The surface this binder covers on a ferredoxin from a Calditrichota bacterium takes in a helix near the start of the chain and several neighboring loops. The binder is a nanobody, numbered sequentially along its chain. Every structure described here, and every gain, loss or tie, is a computational estimate and not a measurement.

Target: MDPASFYYYFKIVMKKFNVTLILPDEKQYTLQVPEDQHILDIALKAGIDLPYSCLQGWCLSCAAKIIRGTINQEDSLRYFEEDRKEGFALLCTGKPESDLVLRTHANEEMRNSRQKLKLPHPKGKWGH

Starting nanobody: QVQLQESGGGLVQAGGSLRLSCAASGYTVSNLYMGWYRQAPGKEREFVAAISLSGNTIYADSVKGRFTISRDNAKNTVYLQMNSLKPEDTAVYYCAALKDSRTDKLYWGQGTQVTVSS

Computed backbone of the complex, before any changes:
Amino acid sequence: MDPASFYYYFKIVMKKFNVTLILPDEKQYTLQVPEDQHILDIALKAGIDLPYSCLQGWCLSCAAKIIRGTINQEDSLRYFEEDRKEGFALLCTGKPESDLVLRTHANEEMRNSRQKLKLPHPKGKWGH
Amino acid sequence: QVQLQESGGGLVQAGGSLRLSCAASGYTVSNLYMGWYRQAPGKEREFVAAISLSGNTIYADSVKGRFTISRDNAKNTVYLQMNSLKPEDTAVYYCAALKDSRTDKLYWGQGTQVTVSS
């Protein structure tokens, strides 16, 4: 048996989800994002201008508000369950678990949420 | 480092059932593609079943309707429920995991023997 066939079946079961990004100017983009890929990576490759810095899930620059759906944040260095309860996602490490609708540019909103909850809230704002 | 340990194999009569377990450590099963392969003596390792991050499943034609793959995230374990076993199901069963579909890095368990007697 060809060893490459071992990977074939895993890749067949891979699912893609429709991820809709709502930007501050109210433009909407819908991307097909594989379930094991980071949303920010796919969006940047598609030419969508989104904020980022650390790419490791701690600096909040890539923050988004979850409007609908669920997101896997297992790759994030500093993502707390409180963030999930408050409906935030970090796009640089986030992978879709369902079709998603996300409002981008939510770094200040997420930072304020962290502050109220007495969680780490890195200084700075997107675009500063 | 993903580590996989199979258990639950044994001797069973044709028509019987077994449930294989694959306990993972070093990573969460909810963030892995997980699967079962088997190898009979003198044959190449062949696909049995797989489950994706989102719970999508696929089965080899030879086991559809008889085998069920499932995942228990709380126990960090994947199962293969094998019903209506046939002598041709006799093999060493291996658990496998794929962390990132962009790579060709598979993680394998050591295998568990299933023997189906007539």

Each variant is built on and compared with the template, meaning the best design so far. Mutations are always in the binder.

## Positions 33 and 54

Q: Does Y33V/S54W increase predicted binding, decrease it, or leave it unchanged?

A: It decreases it sharply. In the template, Y33 in CDR1 lies against target F10, V13, M14, E35 and D36, and both it and S54 in CDR2 hydrogen-bond to E35. Valine and tryptophan remove both hydroxyls, and no reliable bound structure emerges. This variant cannot separate their effects.

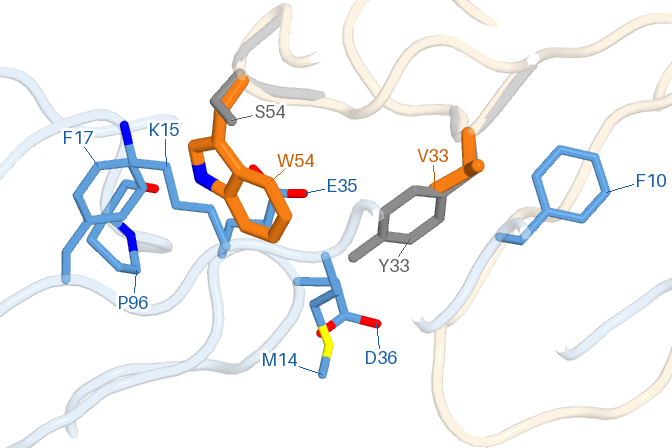
Y33V/S54W laid onto the template's pose near target F10, M14, E35 and D36, with old side chains gray, new ones orange and target residues blue. Here and below, any dashes link polar atoms that lie close in one sampled model; the description keeps to bonds found in a majority of the models.

## Positions 31 and 34

Q: Is N31H/M34I predicted to retain, exceed or fall short of the template's binding?

A: It exceeds it and becomes the template. In CDR1, N31 hydrogen-bonds to target N72 and K95, whereas H31 bonds to N72, E74 and E97. Nearby binder residues Y27 and T28 also engage the E74–D75 loop. Residue 34 only grazes target F10 either way. Histidine, which can donate hydrogen bonds to carboxylates, is a plausible source of the gain, but it is not tested apart from M34I.

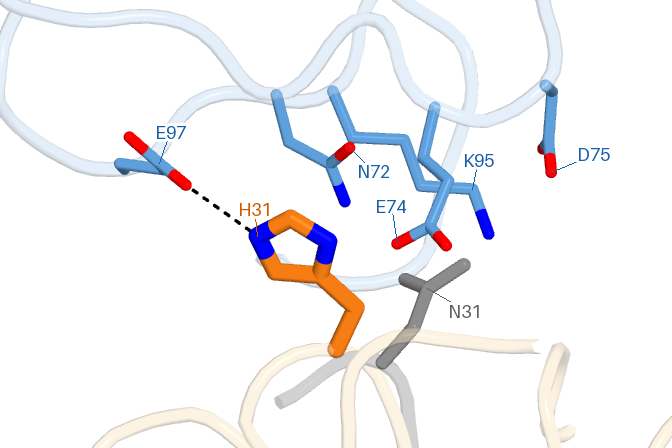
N31H with target N72, E74, D75, K95 and E97.

## Position 98

Q: Good or bad for predicted binding: L98F?

A: Bad. Leucine and phenylalanine at this CDR3 position both meet target F6, Y7 and F10, so the ring finds no new partner. Binder Y33 shifts its hydrogen bond from target D36 to E35, and L53 leaves D36. The extra bulk may displace its neighbors.

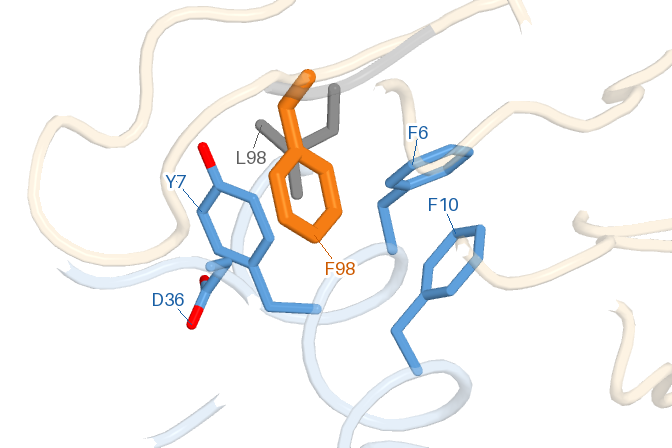
L98F with target F6, Y7, F10 and D36.

## Position 33

Q: Y33M would impair predicted recognition of the target. True?

A: Not true; recognition stays about steady, and the template is kept. Methionine preserves tyrosine's packing on target F10 and D36 and adds Y7, but loses the hydrogen bond to D36. Binder D100 also gains a salt bridge to target K95. The hydroxyl seems dispensable when hydrophobic contact remains.

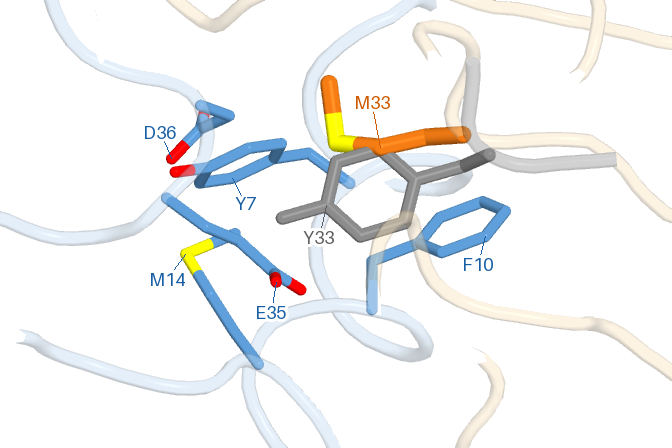
Y33M with target Y7, F10 and D36.

## Position 31

Q: Is H31L likely to harm binding?

A: Yes, the predicted harm is severe. Leucine cannot replace histidine's hydrogen bonds to target N72, E74 and E97, and the complex can no longer be modelled with confidence. A greasy side chain probably suits this polar, acidic patch poorly.

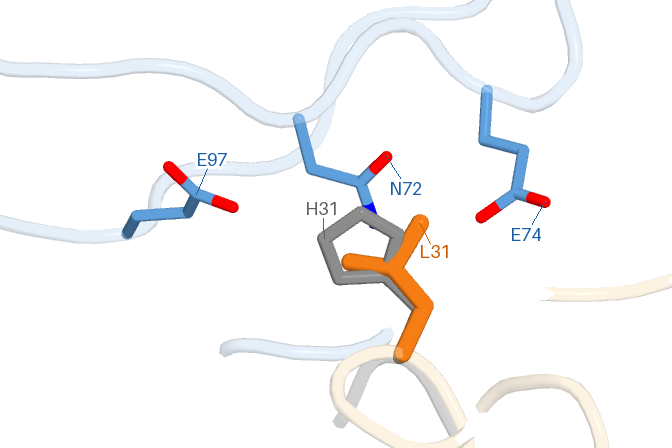
H31L laid onto the template's pose beside target N72, E74 and E97.

## Position 100

Q: Is the binder predicted to improve with D100F?

A: It appears not; binding worsens greatly. D100 in CDR3 sits near the like-charged target D36 but also hydrogen-bonds to Q37. Phenylalanine removes both the repulsion and the bond, leaving no dependable pose. The lost bond or the added bulk may outweigh any relief of charge.

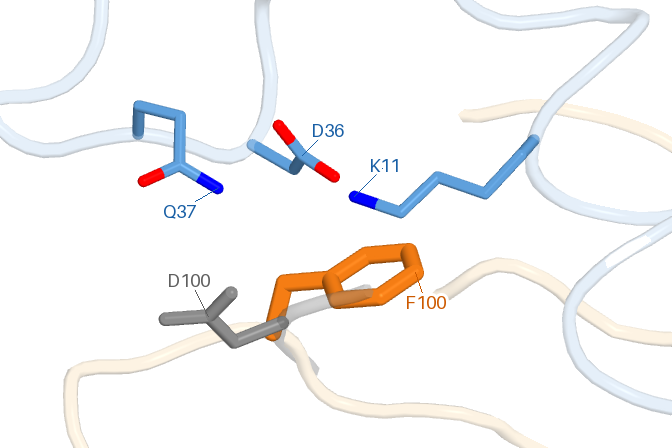
D100F with target K11, D36 and Q37.

## Position 54

Q: Would S54D raise, lower or preserve computed binding?

A: It lowers it. Serine hydrogen-bonds to target E35 through both its backbone and its side chain. Aspartate gives up those bonds and forms a salt bridge with target K15. The trade seems a poor one, perhaps because a carboxylate cannot stand in for a hydroxyl beside glutamate.

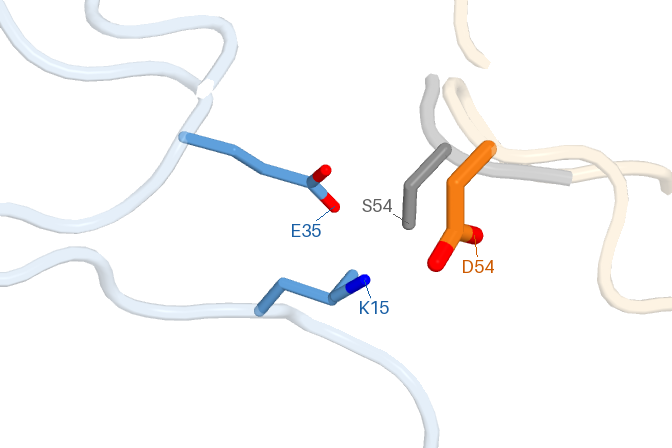
S54D with target K15 and E35.

## Position 54 again

Q: Does S54W alone match, surpass or trail the template in predicted binding?

A: It trails far behind. Where serine bonds to target E35, tryptophan yields no trustworthy docking, suggesting that the site needs a small hydrogen-bond donor. This mutation could account for the loss with Y33V/S54W, so the effect of valine at 33 remains unknown.

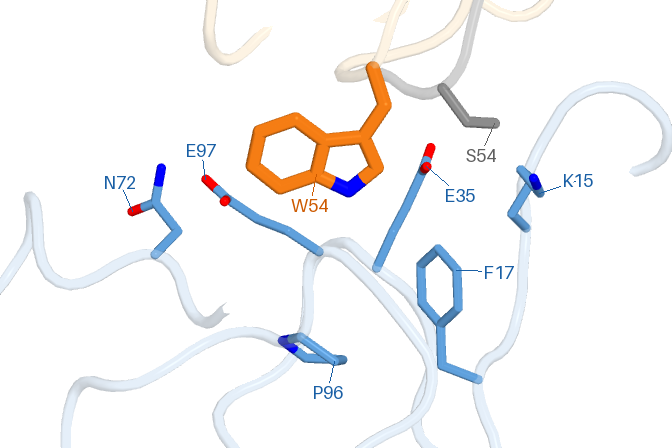
S54W with target K15, F17, E35 and P96.

## Positions 58 and 104

Q: Is I58Y/D104L expected to be good or bad for binding?

A: Very bad. I58 in CDR2 rests on target Y9, I12 and V13, while tyrosine meets F10 and V13. In CDR3, D104 makes a backbone hydrogen bond to target Y7, which gives way to leucine packing on P3 and Y7. Binder S54 also loses its bonds to E35. The binder appears to shift on the helix, though neither mutation can be singled out.

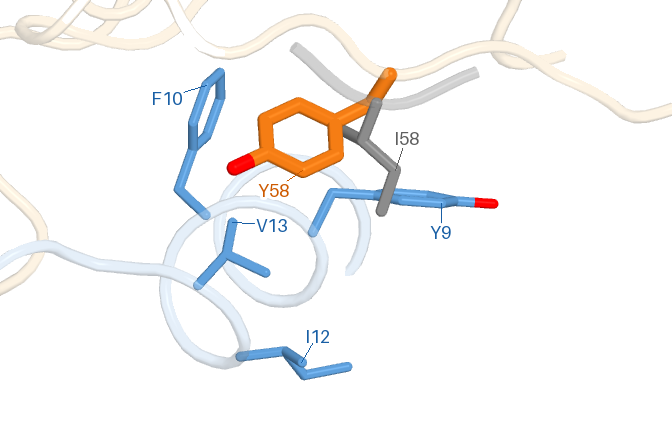
I58Y with target Y9, F10, I12 and V13.

## Position 51

Q: True or false: I51L would weaken modelled recognition?

A: True, and by a wide margin. I51 in CDR2 only brushes target F10, leucine makes no lasting contact, and binder A96 loses its hold on F6. These small changes do not explain so large a drop. Isoleucine may help support the shape of CDR2.

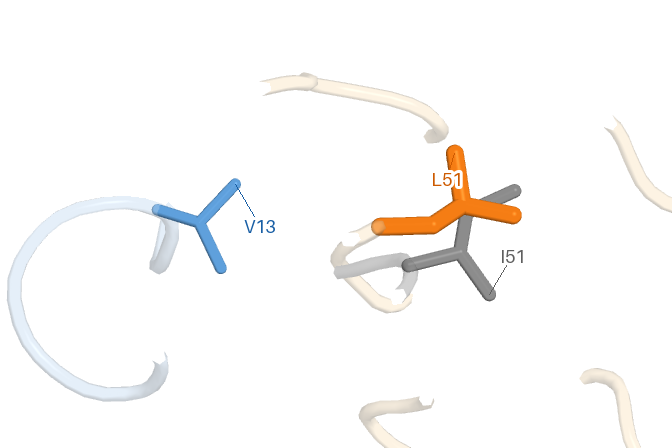
I51L with target V13.

## Position 31 again

Q: Should H31Y be expected to hurt binding?

A: Yes, it is predicted to hurt badly, and no convincing complex forms. Tyrosine can hydrogen-bond, but its longer reach probably cannot reproduce histidine's fit among target N72, E74 and E97. Taken with H31L, this suggests that the site needs a side chain both polar and compact.

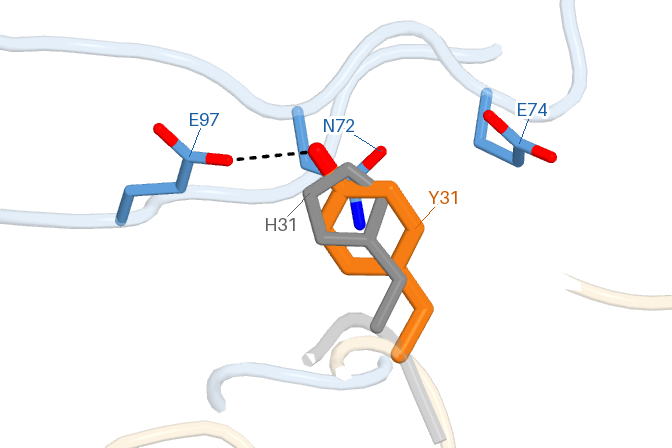
H31Y with target N72, E74 and E97.

## Position 33 again

Q: Does Y33E make a better binder in the predictions?

A: It appears not; binding falls steeply, with no credible pose. Tyrosine covers target F10 and hydrogen-bonds to D36. Glutamate would put a negative charge against that hydrophobic ring and beside acidic E35 and D36, which may explain why uncharged methionine is tolerated and glutamate is not.

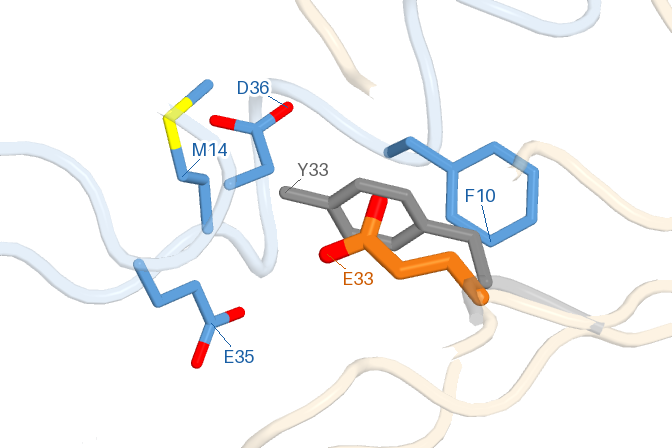
Y33E laid onto the template's pose near target F10, M14, E35 and D36.

## Position 53

Q: Is predicted binding increased, decreased or unchanged by L53Q?

A: It is greatly increased, and this variant becomes the template. L53 in CDR2 presses on target E35 and D36, while glutamine touches only E35. Binder Y33 leaves D36, packs on F6 and hydrogen-bonds to the backbone of F10, and S101 gains contact with F10. Glutamine forms no new hydrogen bond to the target. The benefit may come from taking a hydrophobic group away from the carboxylates and letting the binder settle onto the helix.

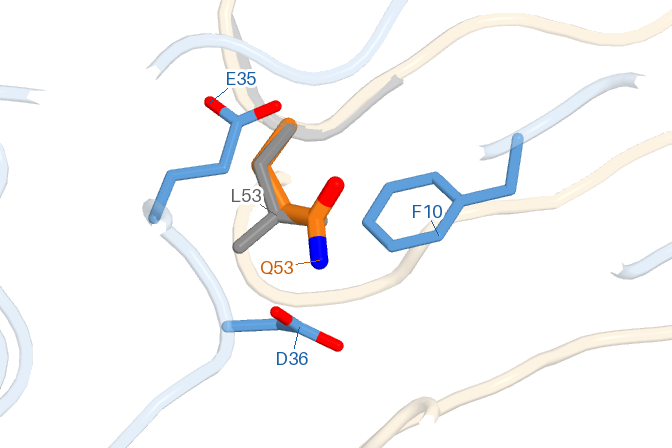
L53Q with target F10, E35 and D36.

## Position 33 beside Q53

Q: Does Y33F equal, exceed or fall below the template's computed binding?

A: It exceeds it and is carried forward. Phenylalanine gives up the hydrogen bond to the backbone of target F10, keeps the packing on F6, F10 and V13, and adds Y9. Binder Y37 gains a bond to the backbone of A4, and A50 meets F6. In these hydrophobic surroundings, a plain ring seems to fit better than one bearing a hydroxyl.

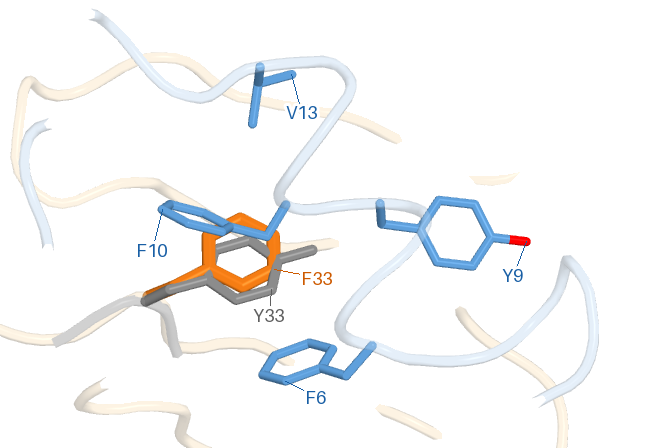
Y33F with target F6, Y9, F10 and V13.

## Positions 34 and 96

Q: Good or bad for modelled binding: I34W/A96W?

A: Very bad; the binder cannot be placed reliably. In the template, I34 in CDR1 just reaches target F6, and A96 at the base of CDR3 packs against it. The tryptophans may crowd out F6 or disturb the nanobody's own core, and either could be responsible.

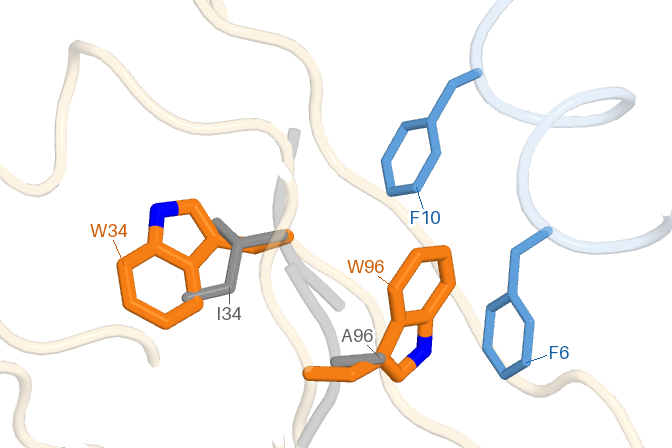
I34W/A96W with target F6 and F10.

## Positions 101 and 106

Q: S101T/L106G would impair recognition in the model. True?

A: True, recognition is impaired. In CDR3, threonine keeps serine's packing on target F10 and its hydrogen bonds to D36, but loses the bond to Q37. Glycine removes L106's packing on F6 and only skims Y7. Binder Y37 also loses its bond to A4, and new framework contacts with target M1 evidently do not compensate. Either mutation, or both, may cause the drop.

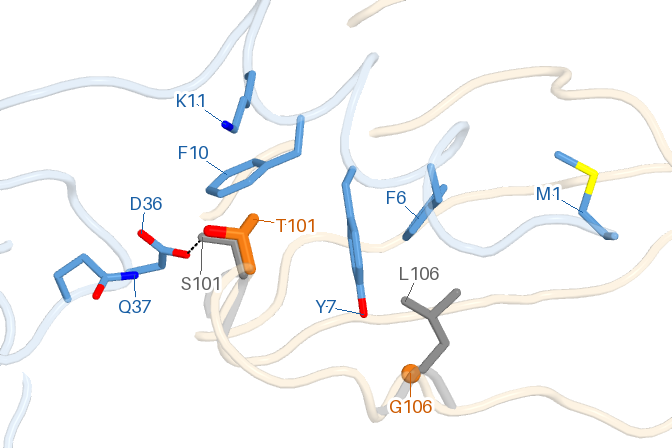
S101T/L106G with target F6, Y7, F10, D36 and Q37.

## What this target wants

The best design carries N31H/Y33F/M34I/L53Q. It is predicted to bind far better than the starting nanobody, and its interface is modelled with confidence.

Final nanobody: QVQLQESGGGLVQAGGSLRLSCAASGYTVSHLFIGWYRQAPGKEREFVAAISQSGNTIYADSVKGRFTISRDNAKNTVYLQMNSLKPEDTAVYYCAALKDSRTDKLYWGQGTQVTVSS

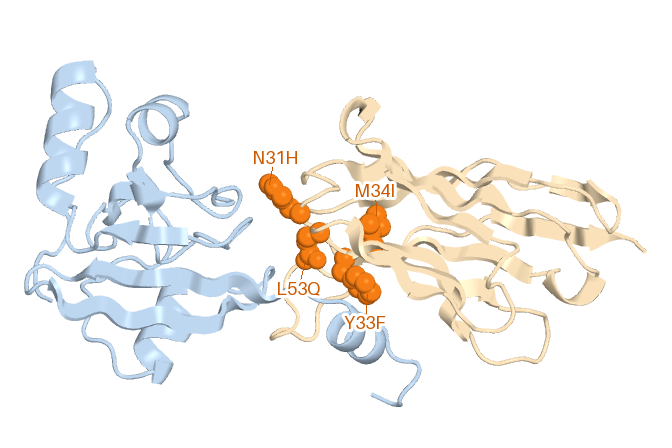
The final complex, with the target pale blue, the binder pale orange and side chains that differ from the start as orange spheres.

On the target helix, the predictions favor hydrophobic cover for F6, Y7, Y9, F10, I12 and V13. Binder F33 is central, supported by Y37, F47, A50, I58, A96, L98 and L106. Phenylalanine is the preferred residue at 33, while leucine does better than phenylalanine at 98.

On the loops, they favor polar side chains of modest size. Binder H31 meets target N72, E74 and E97, with Y27 and T28 engaging E74 and D75. Q53 and S54 face target E35, while D100, S101 and R102 hold the D36–Q37 loop, with R102 also pairing with D41.

The predictions argue against negative charge at binder positions 33 and 54, leucine or tyrosine at 31, and large aromatic rings at 54 or 100. They also favor keeping I51, although it has little direct contact with the target.